The target was a cold shock domain-containing protein from Phytoplasma, possibly represented here by a single domain. Cold shock domains are small β-barrels, best known for binding single-stranded nucleic acids through exposed aromatic residues.

Target sequence: MEKQTKVKWQGTTKWFNTQKSFGFIKGATPIGEIPTSEIAEQFGVDASEIDQLVDKRVKEEDDLFCHANNIIQGNTKPLPGHYQNSRYKKLEENDKVEFFIKLVNGREQACFIVLV

The binder was a nanobody, a single antibody domain with three variable loops (CDR1 to CDR3), numbered here sequentially along the chain.

Starting design: QVQLVESGGGLVQAGGSLRLSCAASGSTSDIEFMGWYRQAPGKQRDFLAVISRSGSAYYADSVKGRFTISRDNAKNTAYLQMNSLKVEDTAVYYCAAIDSSDYDLLYWGQGTQVTVSS

In silico complex, binder last:
């Protein structure tokens, strides 16, 4: 068991297509190092998911892929008649987000994405 | 306007492999992303993979290591190579495209059935 931190990032949604469930984040910049125990508690995840997180970008200038399933708290508007039970995992252009980064098949993805 | 036609679906035994194709026609020079989704009966349509015009591929966690997306820009065709298939992969597989200048444009194929038997 290794005690360590993981880098938390911030960025801005470049675009997101809700019907296709993916988009890209621009301007990803580090904003702090978070203890892995705190990440596990906040997101309810185990060490194997946290171990996938990376602390450096593969290419710092690239936009960062994001998928709806990795959005924890996104930009939602209640549907008429669906009070408090309607949360859509979506982002809108220029939303400010915080997140962690993982690699899937050698490609960076944002994960644990929270709208701020 | 873009039209997408999937092919290559069918019946396959668990552990087997299948390759899906998606041919695009029409105004294809504006397609930035081509991708694959699937929908099992009673389930929502799930993202599987997407590939950019330049060849950058992105995958859902659920299919990492088993599925490979690729693209032939000269033929305006995307492919999904599916290996180590499981019964849970049984679904209708849909091709999708996103325009480079209007990310709200929605292009879907009609789908191709993949059935994995044990």

All structures and all outcomes described below were computed, not measured, so every conclusion about binding is a prediction.

In the modelled complex, the starting design sat over an aromatic patch on the target's strands. Its Phe33 (CDR1) lay against target Trp15, Phe22 and Phe24, while Val50 (CDR2) contacted Phe22 and Phe65. Beside Val50, Tyr58 reached Phe24, Phe65 and Arg107, and Tyr59 met Asn105 and bonded through its backbone to Gln109. In CDR3, Ile98 was surrounded by Trp15, Asn17, Lys20 and Phe22; Tyr103 covered Trp15 and bonded through its backbone to Asn17; and Leu106 rested on Gln19 and Lys20. Framework residues closed the edges: Tyr37 and Trp108 at Lys20, Phe47 at Phe65 and His67, Lys64 at Val104, and Asp61 in a salt bridge with Lys102.

## Variant 1: Phe33 to Pro

Phe33 to Pro was predicted to weaken binding to the target. In the starting design, which was the first working design, the Phe33 ring in CDR1 packed against target Trp15, Phe22 and Phe24. The model could not place Pro33 with confidence, and none of those contacts could be relied on. Proline is smaller and not aromatic, which probably left the three target rings poorly covered. The working design was unchanged.

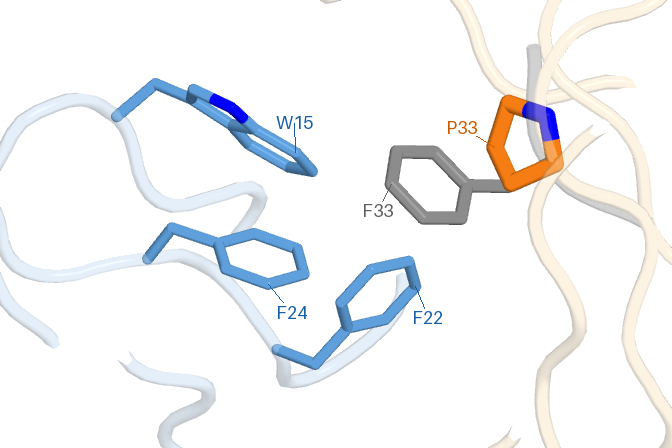
Phe33 to Pro, with the old side chain in gray, the new one in orange and target residues Trp15, Phe22 and Phe24 in blue. Each close-up shows one of several predicted models, with close polar atoms joined by dashes; the text counts only contacts that most of the models share.

## Variant 2: Tyr103 to Asn with Leu105 to Tyr

The paired Tyr103 to Asn and Leu105 to Tyr substitution was predicted to be neutral with respect to affinity for the target. Both residues lie in CDR3. Asn103 still packed on target Trp15, but its backbone hydrogen bond moved from Asn17 to Lys20. Residue 105 touched Lys20 only lightly, as leucine or as tyrosine. The largely preserved contacts are consistent with the small effect, though the pair cannot show whether one change offset the other. Neither was carried forward.

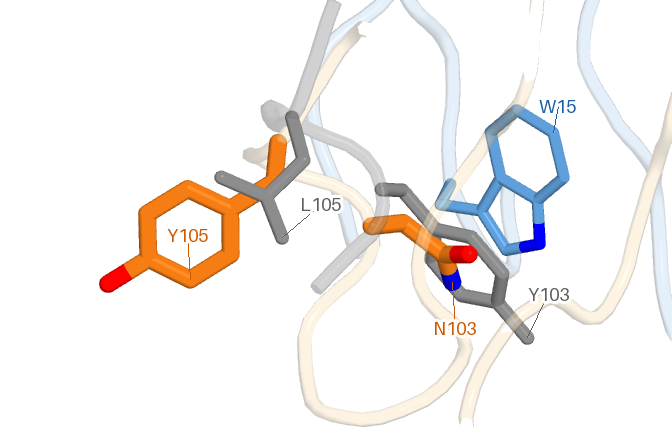
Tyr103 to Asn and Leu105 to Tyr, shown with target Trp15.

## Variant 3: Val50 to Tyr

Val50 to Tyr, binder against the cold shock domain: a predicted regression from the working design. Val50, in CDR2, had packed on target Phe22 and Phe65. Tyr50 is also able to pack on aromatic rings, yet the model gave it no position that could be trusted. The likeliest reason is size, since tyrosine is much bulkier than the valine that had fitted there. Val50 was retained.

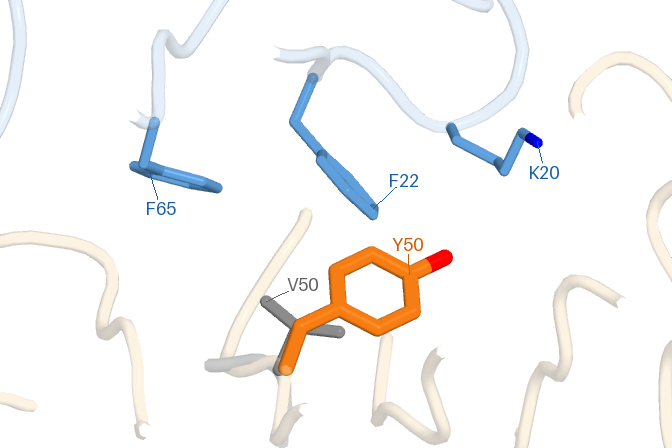
Val50 to Tyr, shown with target Lys20, Phe22 and Phe65.

## Variant 4: Tyr59 to Lys

Tyr59 to Lys was predicted to weaken binding to the target. Tyr59, at the end of CDR2, had packed on target Asn105 while its backbone bonded to Gln109. With lysine in its place, neither contact was modelled reliably. A flexible, charged chain probably made a poorer packing surface than the tyrosine ring. The working design kept Tyr59.

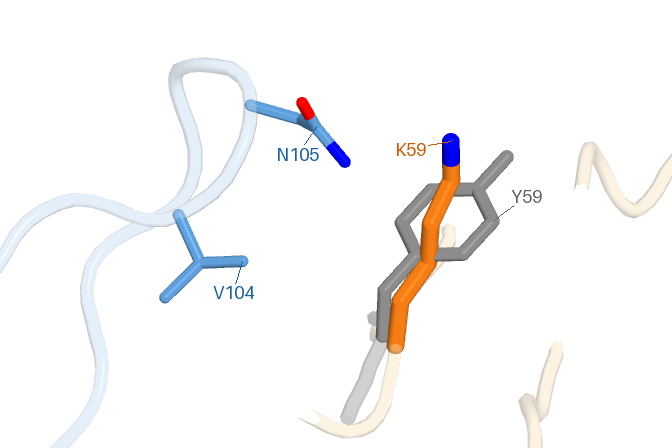
Tyr59 to Lys, shown with target Val104 and Asn105.

## Variant 5: Val50 to Gln with Tyr103 to His

The combined Val50 to Gln and Tyr103 to His substitution was predicted to reduce affinity for the target. Val50 had packed on target Phe22 and Phe65; Tyr103 had packed on Trp15 and bonded through its backbone to Asn17. Neither replacement was placed with confidence, so both sets of contacts became uncertain. Glutamine's polar side chain is a doubtful partner for two phenylalanines, but the loss cannot be assigned to one change alone. Both were dropped.

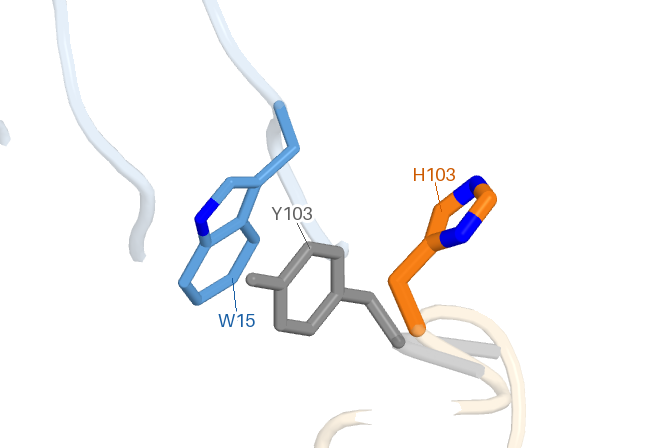
Tyr103 to His, shown with target Trp15.

## Variant 6: Tyr103 to Arg with Leu105 to Ala

Tyr103 to Arg with Leu105 to Ala, binder against the cold shock domain: a predicted improvement on the working design. Arg103 kept both the packing on target Trp15 and the backbone hydrogen bond to Asn17. Ala105, like Leu105 before it, made only slight contact with Lys20. Nearby, Leu106 lost its packing on Lys20 but stayed against Gln19. These contacts do not account for the gain, and the pair does not reveal which change produced it. Both were carried forward, making Arg103 and Ala105 part of the working design.

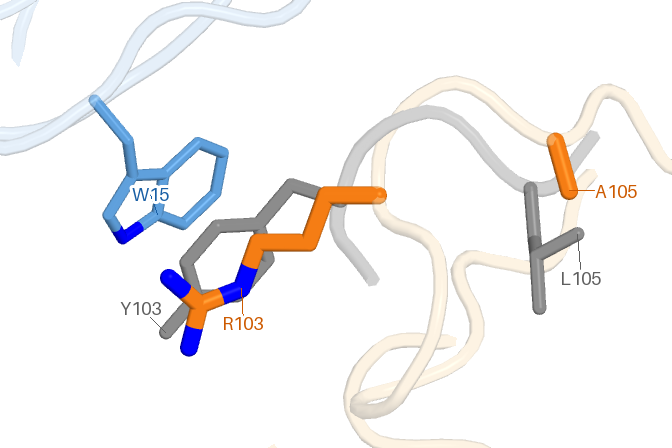
Tyr103 to Arg and Leu105 to Ala, shown with target Trp15.

## Variant 7: Tyr58 to Trp

Tyr58 to Trp was predicted to leave binding to the target essentially unchanged. Tyr58, in CDR2, packed on target Phe24, Phe65 and Arg107. Trp58 kept the two phenylalanines, lost the packing on Arg107 and gained a side-chain hydrogen bond to the backbone of Glu108. Elsewhere, the backbone of Ala105 formed a hydrogen bond to Lys20. The near-even result may reflect one large aromatic ring replacing another. Tyr58 stayed in the working design.

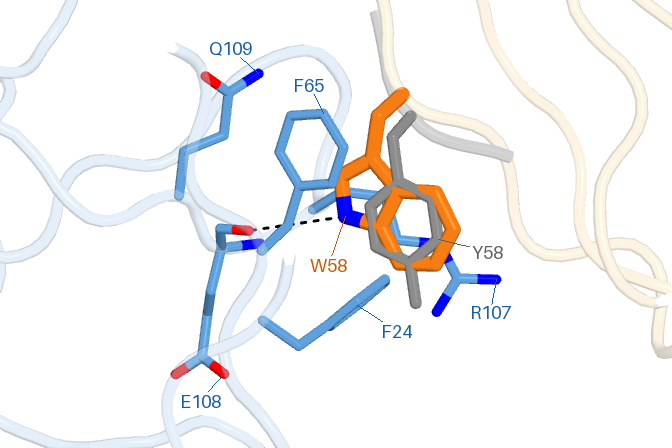
Tyr58 to Trp, shown with target Phe24, Phe65, Arg107, Glu108 and Gln109.

## Variant 8: Tyr58 to Pro

The Tyr58 to Pro substitution was predicted to reduce affinity for the target by a wide margin. The same tyrosine, packed on target Phe24, Phe65 and Arg107, was here exchanged for a small, non-aromatic residue. Pro58 had no dependable position in the model, and all three contacts were lost from the confident interface. The missing aromatic ring is a probable cause, since tryptophan at this position had kept its hold on both phenylalanines. The substitution was not retained.

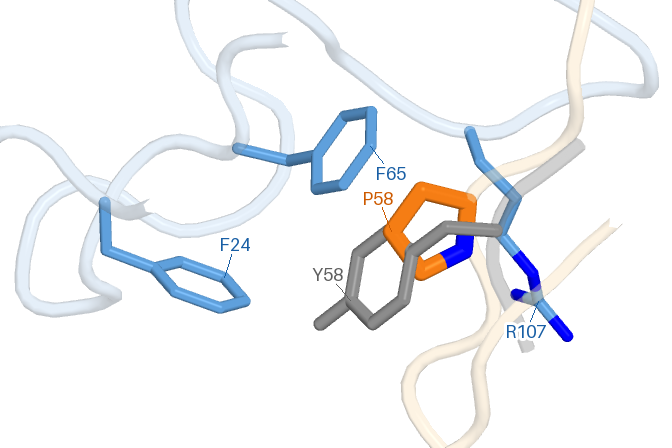
Tyr58 to Pro, shown with target Phe24, Phe65 and Arg107.

## Variant 9: Val50 to Gly with Ile98 to Gln

Val50 to Gly with Ile98 to Gln, binder against the cold shock domain: a large predicted regression from the working design. Val50 had packed on target Phe22 and Phe65, and Ile98, in CDR3, on Asn17, Lys20 and Phe22. Neither new residue was positioned reliably. Both exchanges removed hydrophobic surface that had faced Phe22, which plausibly contributed to the loss, although their separate shares are unknown. The working design kept Val50 and Ile98.

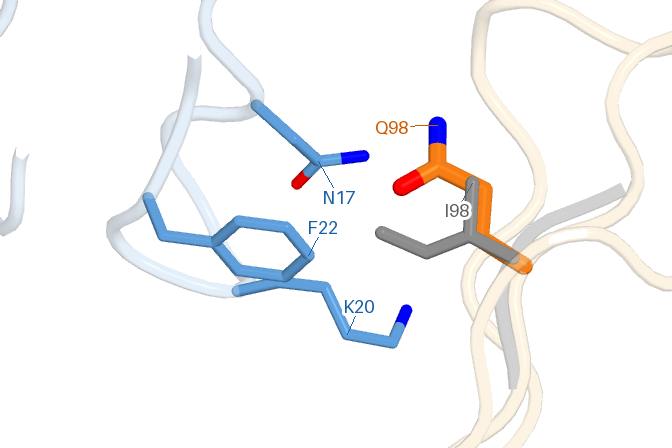
Ile98 to Gln, shown with target Asn17, Lys20 and Phe22.

## Variant 10: Arg103 to Thr with Leu106 to Ala

Arg103 to Thr with Leu106 to Ala was predicted to leave binding to the target about the same. Thr103 preserved the packing on target Trp15 and the backbone hydrogen bond to Asn17, although it is smaller than arginine and uncharged. Ala106 packed on Lys20, where Leu106 had packed on Gln19. The retained contacts at 103 fit a small net effect, but opposing effects within the pair cannot be excluded. Neither change was adopted.

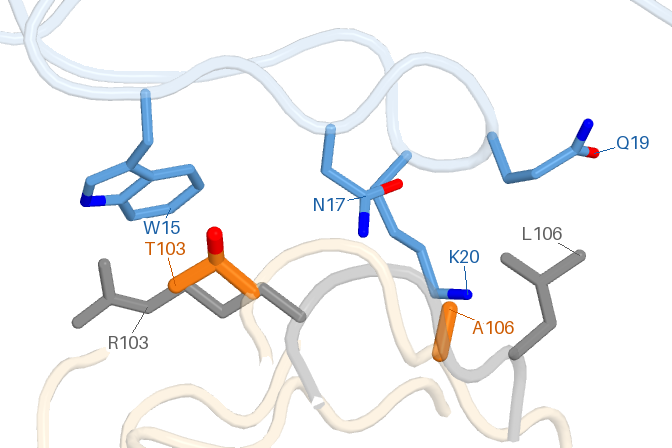
Arg103 to Thr and Leu106 to Ala, shown with target Trp15, Asn17, Gln19 and Lys20.

## Variant 11: Arg103 to Tyr with Leu106 to Phe

The paired Arg103 to Tyr and Leu106 to Phe substitution was predicted to reduce affinity for the target. Tyr103, the residue of the starting design, packed on target Trp15 and bonded through its backbone to Asn17, just as Arg103 had. Phe106 packed on Gln19, as Leu106 had. The listed contacts were therefore unchanged and do not explain the decline. The added bulk of Phe106 is one possible cause, but the pair does not isolate it. The working design kept Arg103 and Leu106.

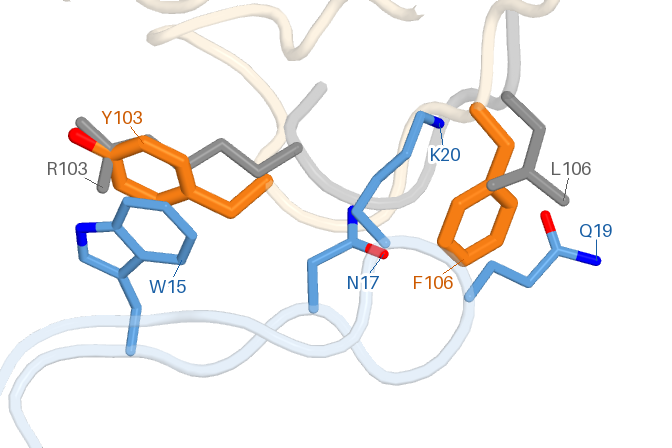
Arg103 to Tyr and Leu106 to Phe, shown with target Trp15, Asn17, Gln19 and Lys20.

## Variant 12: Leu106 to Gly

Leu106 to Gly, binder against the cold shock domain: a predicted improvement on the working design. Leu106 had packed on target Gln19, whereas Gly106 made only marginal contact with Lys20. At the same time, the backbone of neighbouring Ala105 gained a hydrogen bond to Asn17. Removing the side chain may have let this part of CDR3 settle closer to the target, a benefit outweighing the lost packing. As the only change, it could be credited with the gain, and Gly106 entered the working design.

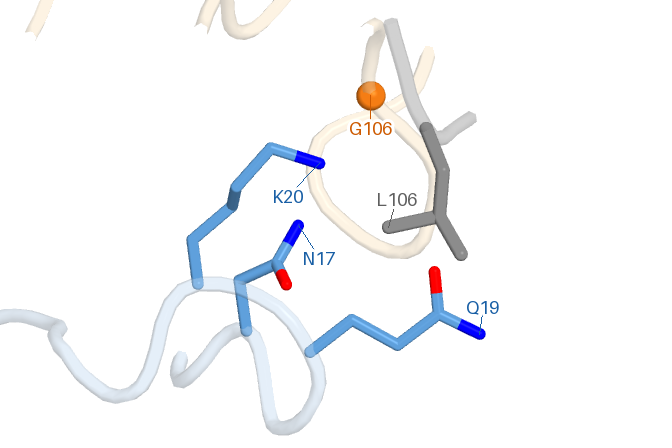
Leu106 to Gly, shown with target Asn17, Gln19 and Lys20.

## Variant 13: Gly106 to Val

Gly106 to Val was predicted to weaken binding to the target severely. Val106 packed on target Gln19 and Lys20, more contact than Gly106 had made. Elsewhere, however, Ile98 lost its packing on Trp15 and the backbone of Ala105 lost its hydrogen bond to Asn17, while the backbone of Ala97 gained one to Lys20. The valine side chain probably forced the loop to shift, costing more than its own contacts returned. Gly106 was kept.

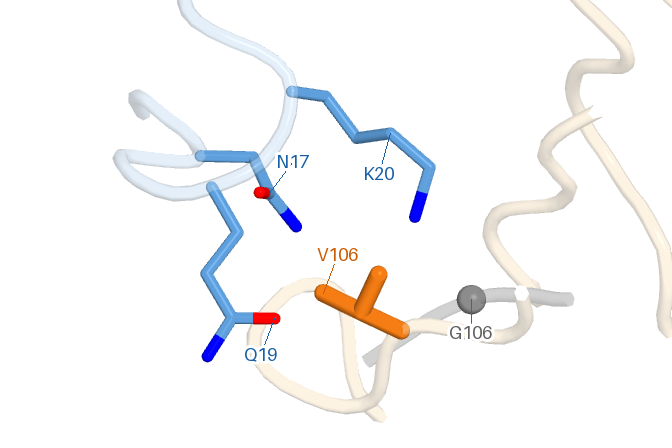
Gly106 to Val, shown with target Asn17, Gln19 and Lys20.

## Variant 14: Ile98 to Asp with Gly106 to Glu

The combined Ile98 to Asp and Gly106 to Glu substitution was predicted to be neutral with respect to affinity for the target. Ile98 had packed on target Trp15, Asn17, Lys20 and Phe22; Asp98 instead formed a hydrogen bond to Asn17. Glu106 packed on Gln19. The backbone of Ala105 exchanged its bond to Asn17 for one to Lys20, and that of Ala97 also bonded to Lys20. New polar contacts may have compensated for the lost hydrophobic packing, but the contributions remain unseparated. The working design did not change.

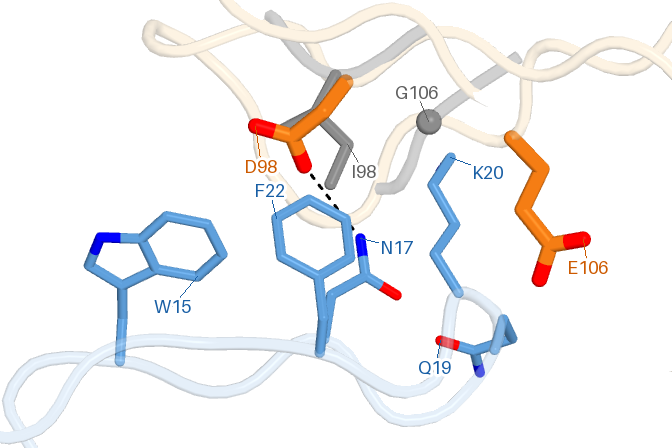
Ile98 to Asp and Gly106 to Glu, shown with target Trp15, Asn17, Gln19, Lys20 and Phe22.

## Variant 15: Ser56 to Trp

Ser56 to Trp, binder against the cold shock domain: a predicted regression from the working design. Ser56, in CDR2, had made only slight contact with target Arg107, and Trp56 packed on it fully. The extra contact did not bring a predicted benefit, and the modelled contacts do not show why. Ser56 was retained.

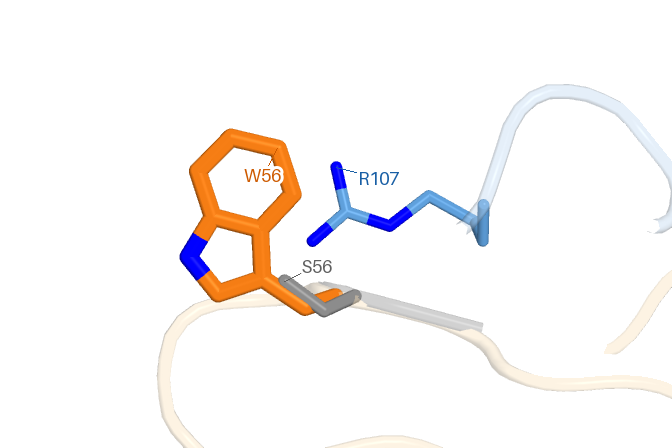
Ser56 to Trp, shown with target Arg107.

## Variant 16: Tyr58 to Trp with Arg103 to Tyr

Tyr58 to Trp with Arg103 to Tyr was predicted to strengthen binding to the target. Trp58 packed on target Phe24, Phe65 and Arg107, the same three residues as Tyr58. Tyr103 again matched Arg103, with packing on Trp15 and a backbone hydrogen bond to Asn17. The larger tryptophan ring may have covered the phenylalanines better, but the same change alone had been neutral before Gly106 was present, so the gain cannot be assigned to it. Both substitutions were carried forward.

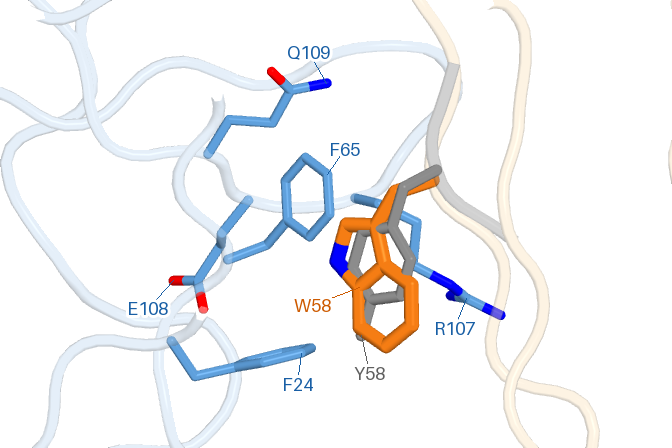
Tyr58 to Trp, shown with target Phe24, Phe65, Arg107, Glu108 and Gln109.

## Variant 17: Tyr107 to Phe

The Tyr107 to Phe substitution was predicted to be neutral with respect to affinity for the target. Both residues only grazed target Lys20, and the exchange removed little more than a hydroxyl group, which evidently mattered little in the model. Ser56 gained a hydrogen bond to Arg107 without a clear net benefit. Tyr107 was kept.

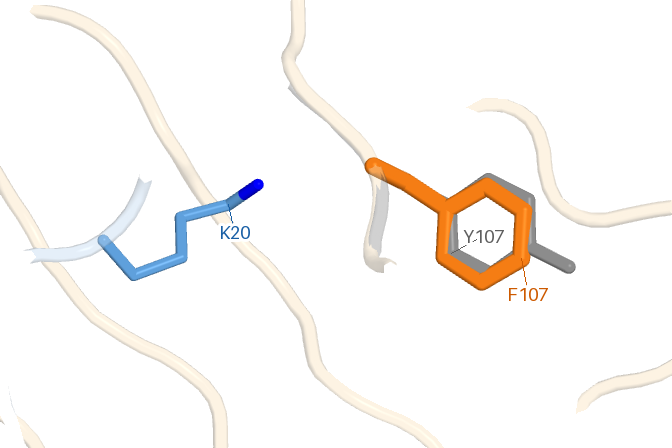
Tyr107 to Phe, shown with target Lys20.

## The best design

The best design overall was therefore the one reached with Trp58 and Tyr103. It differed from the starting design by Tyr58 to Trp, Leu105 to Ala and Leu106 to Gly, and was predicted to bind far better.

Final design: QVQLVESGGGLVQAGGSLRLSCAASGSTSDIEFMGWYRQAPGKQRDFLAVISRSGSAWYADSVKGRFTISRDNAKNTAYLQMNSLKVEDTAVYYCAAIDSSDYDAGYWGQGTQVTVSS

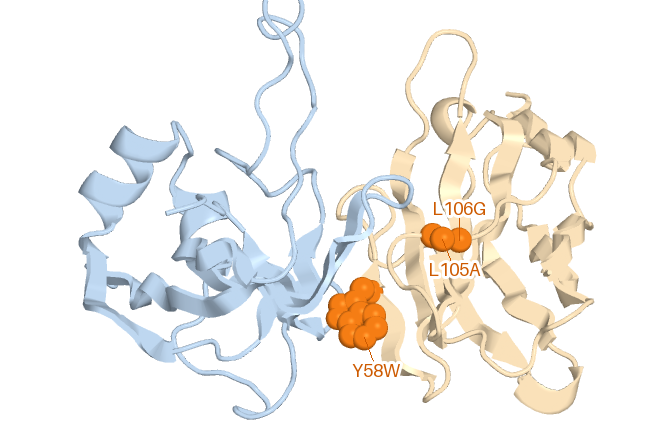
The whole final complex, with the target in pale blue, the binder in pale orange and the side chains that differ from the starting design as orange spheres.

## What this target wants from a binder

The predictions favored a binder that covers the target's aromatic patch with well-fitted hydrophobic side chains. Position 33 called for a large aromatic residue against Trp15, Phe22 and Phe24; proline failed there. Position 58 likewise needed an aromatic ring over Phe24 and Phe65. Tryptophan was at least as good as tyrosine, and proline was very poor. At position 50, valine suited Phe22 and Phe65, while tyrosine was worse alone, and glutamine and glycine appeared only in losing pairs. Tyr59 was preferable to lysine.

In CDR3, position 103 was tolerant: tyrosine, arginine, threonine and asparagine all kept contact with Trp15. The clearest lesson there came from position 106, where glycine was favored over leucine and strongly over valine, even though both made more contact. Alanine at 105 belonged to the best design, but its own effect was never isolated. Ile98 filled a hydrophobic site, yet the neutral pair containing aspartate leaves its necessity open.

The predictions therefore advise against proline at the aromatic positions, bulk at position 106 and tryptophan at position 56. They also caution against judging a substitution by added contacts alone.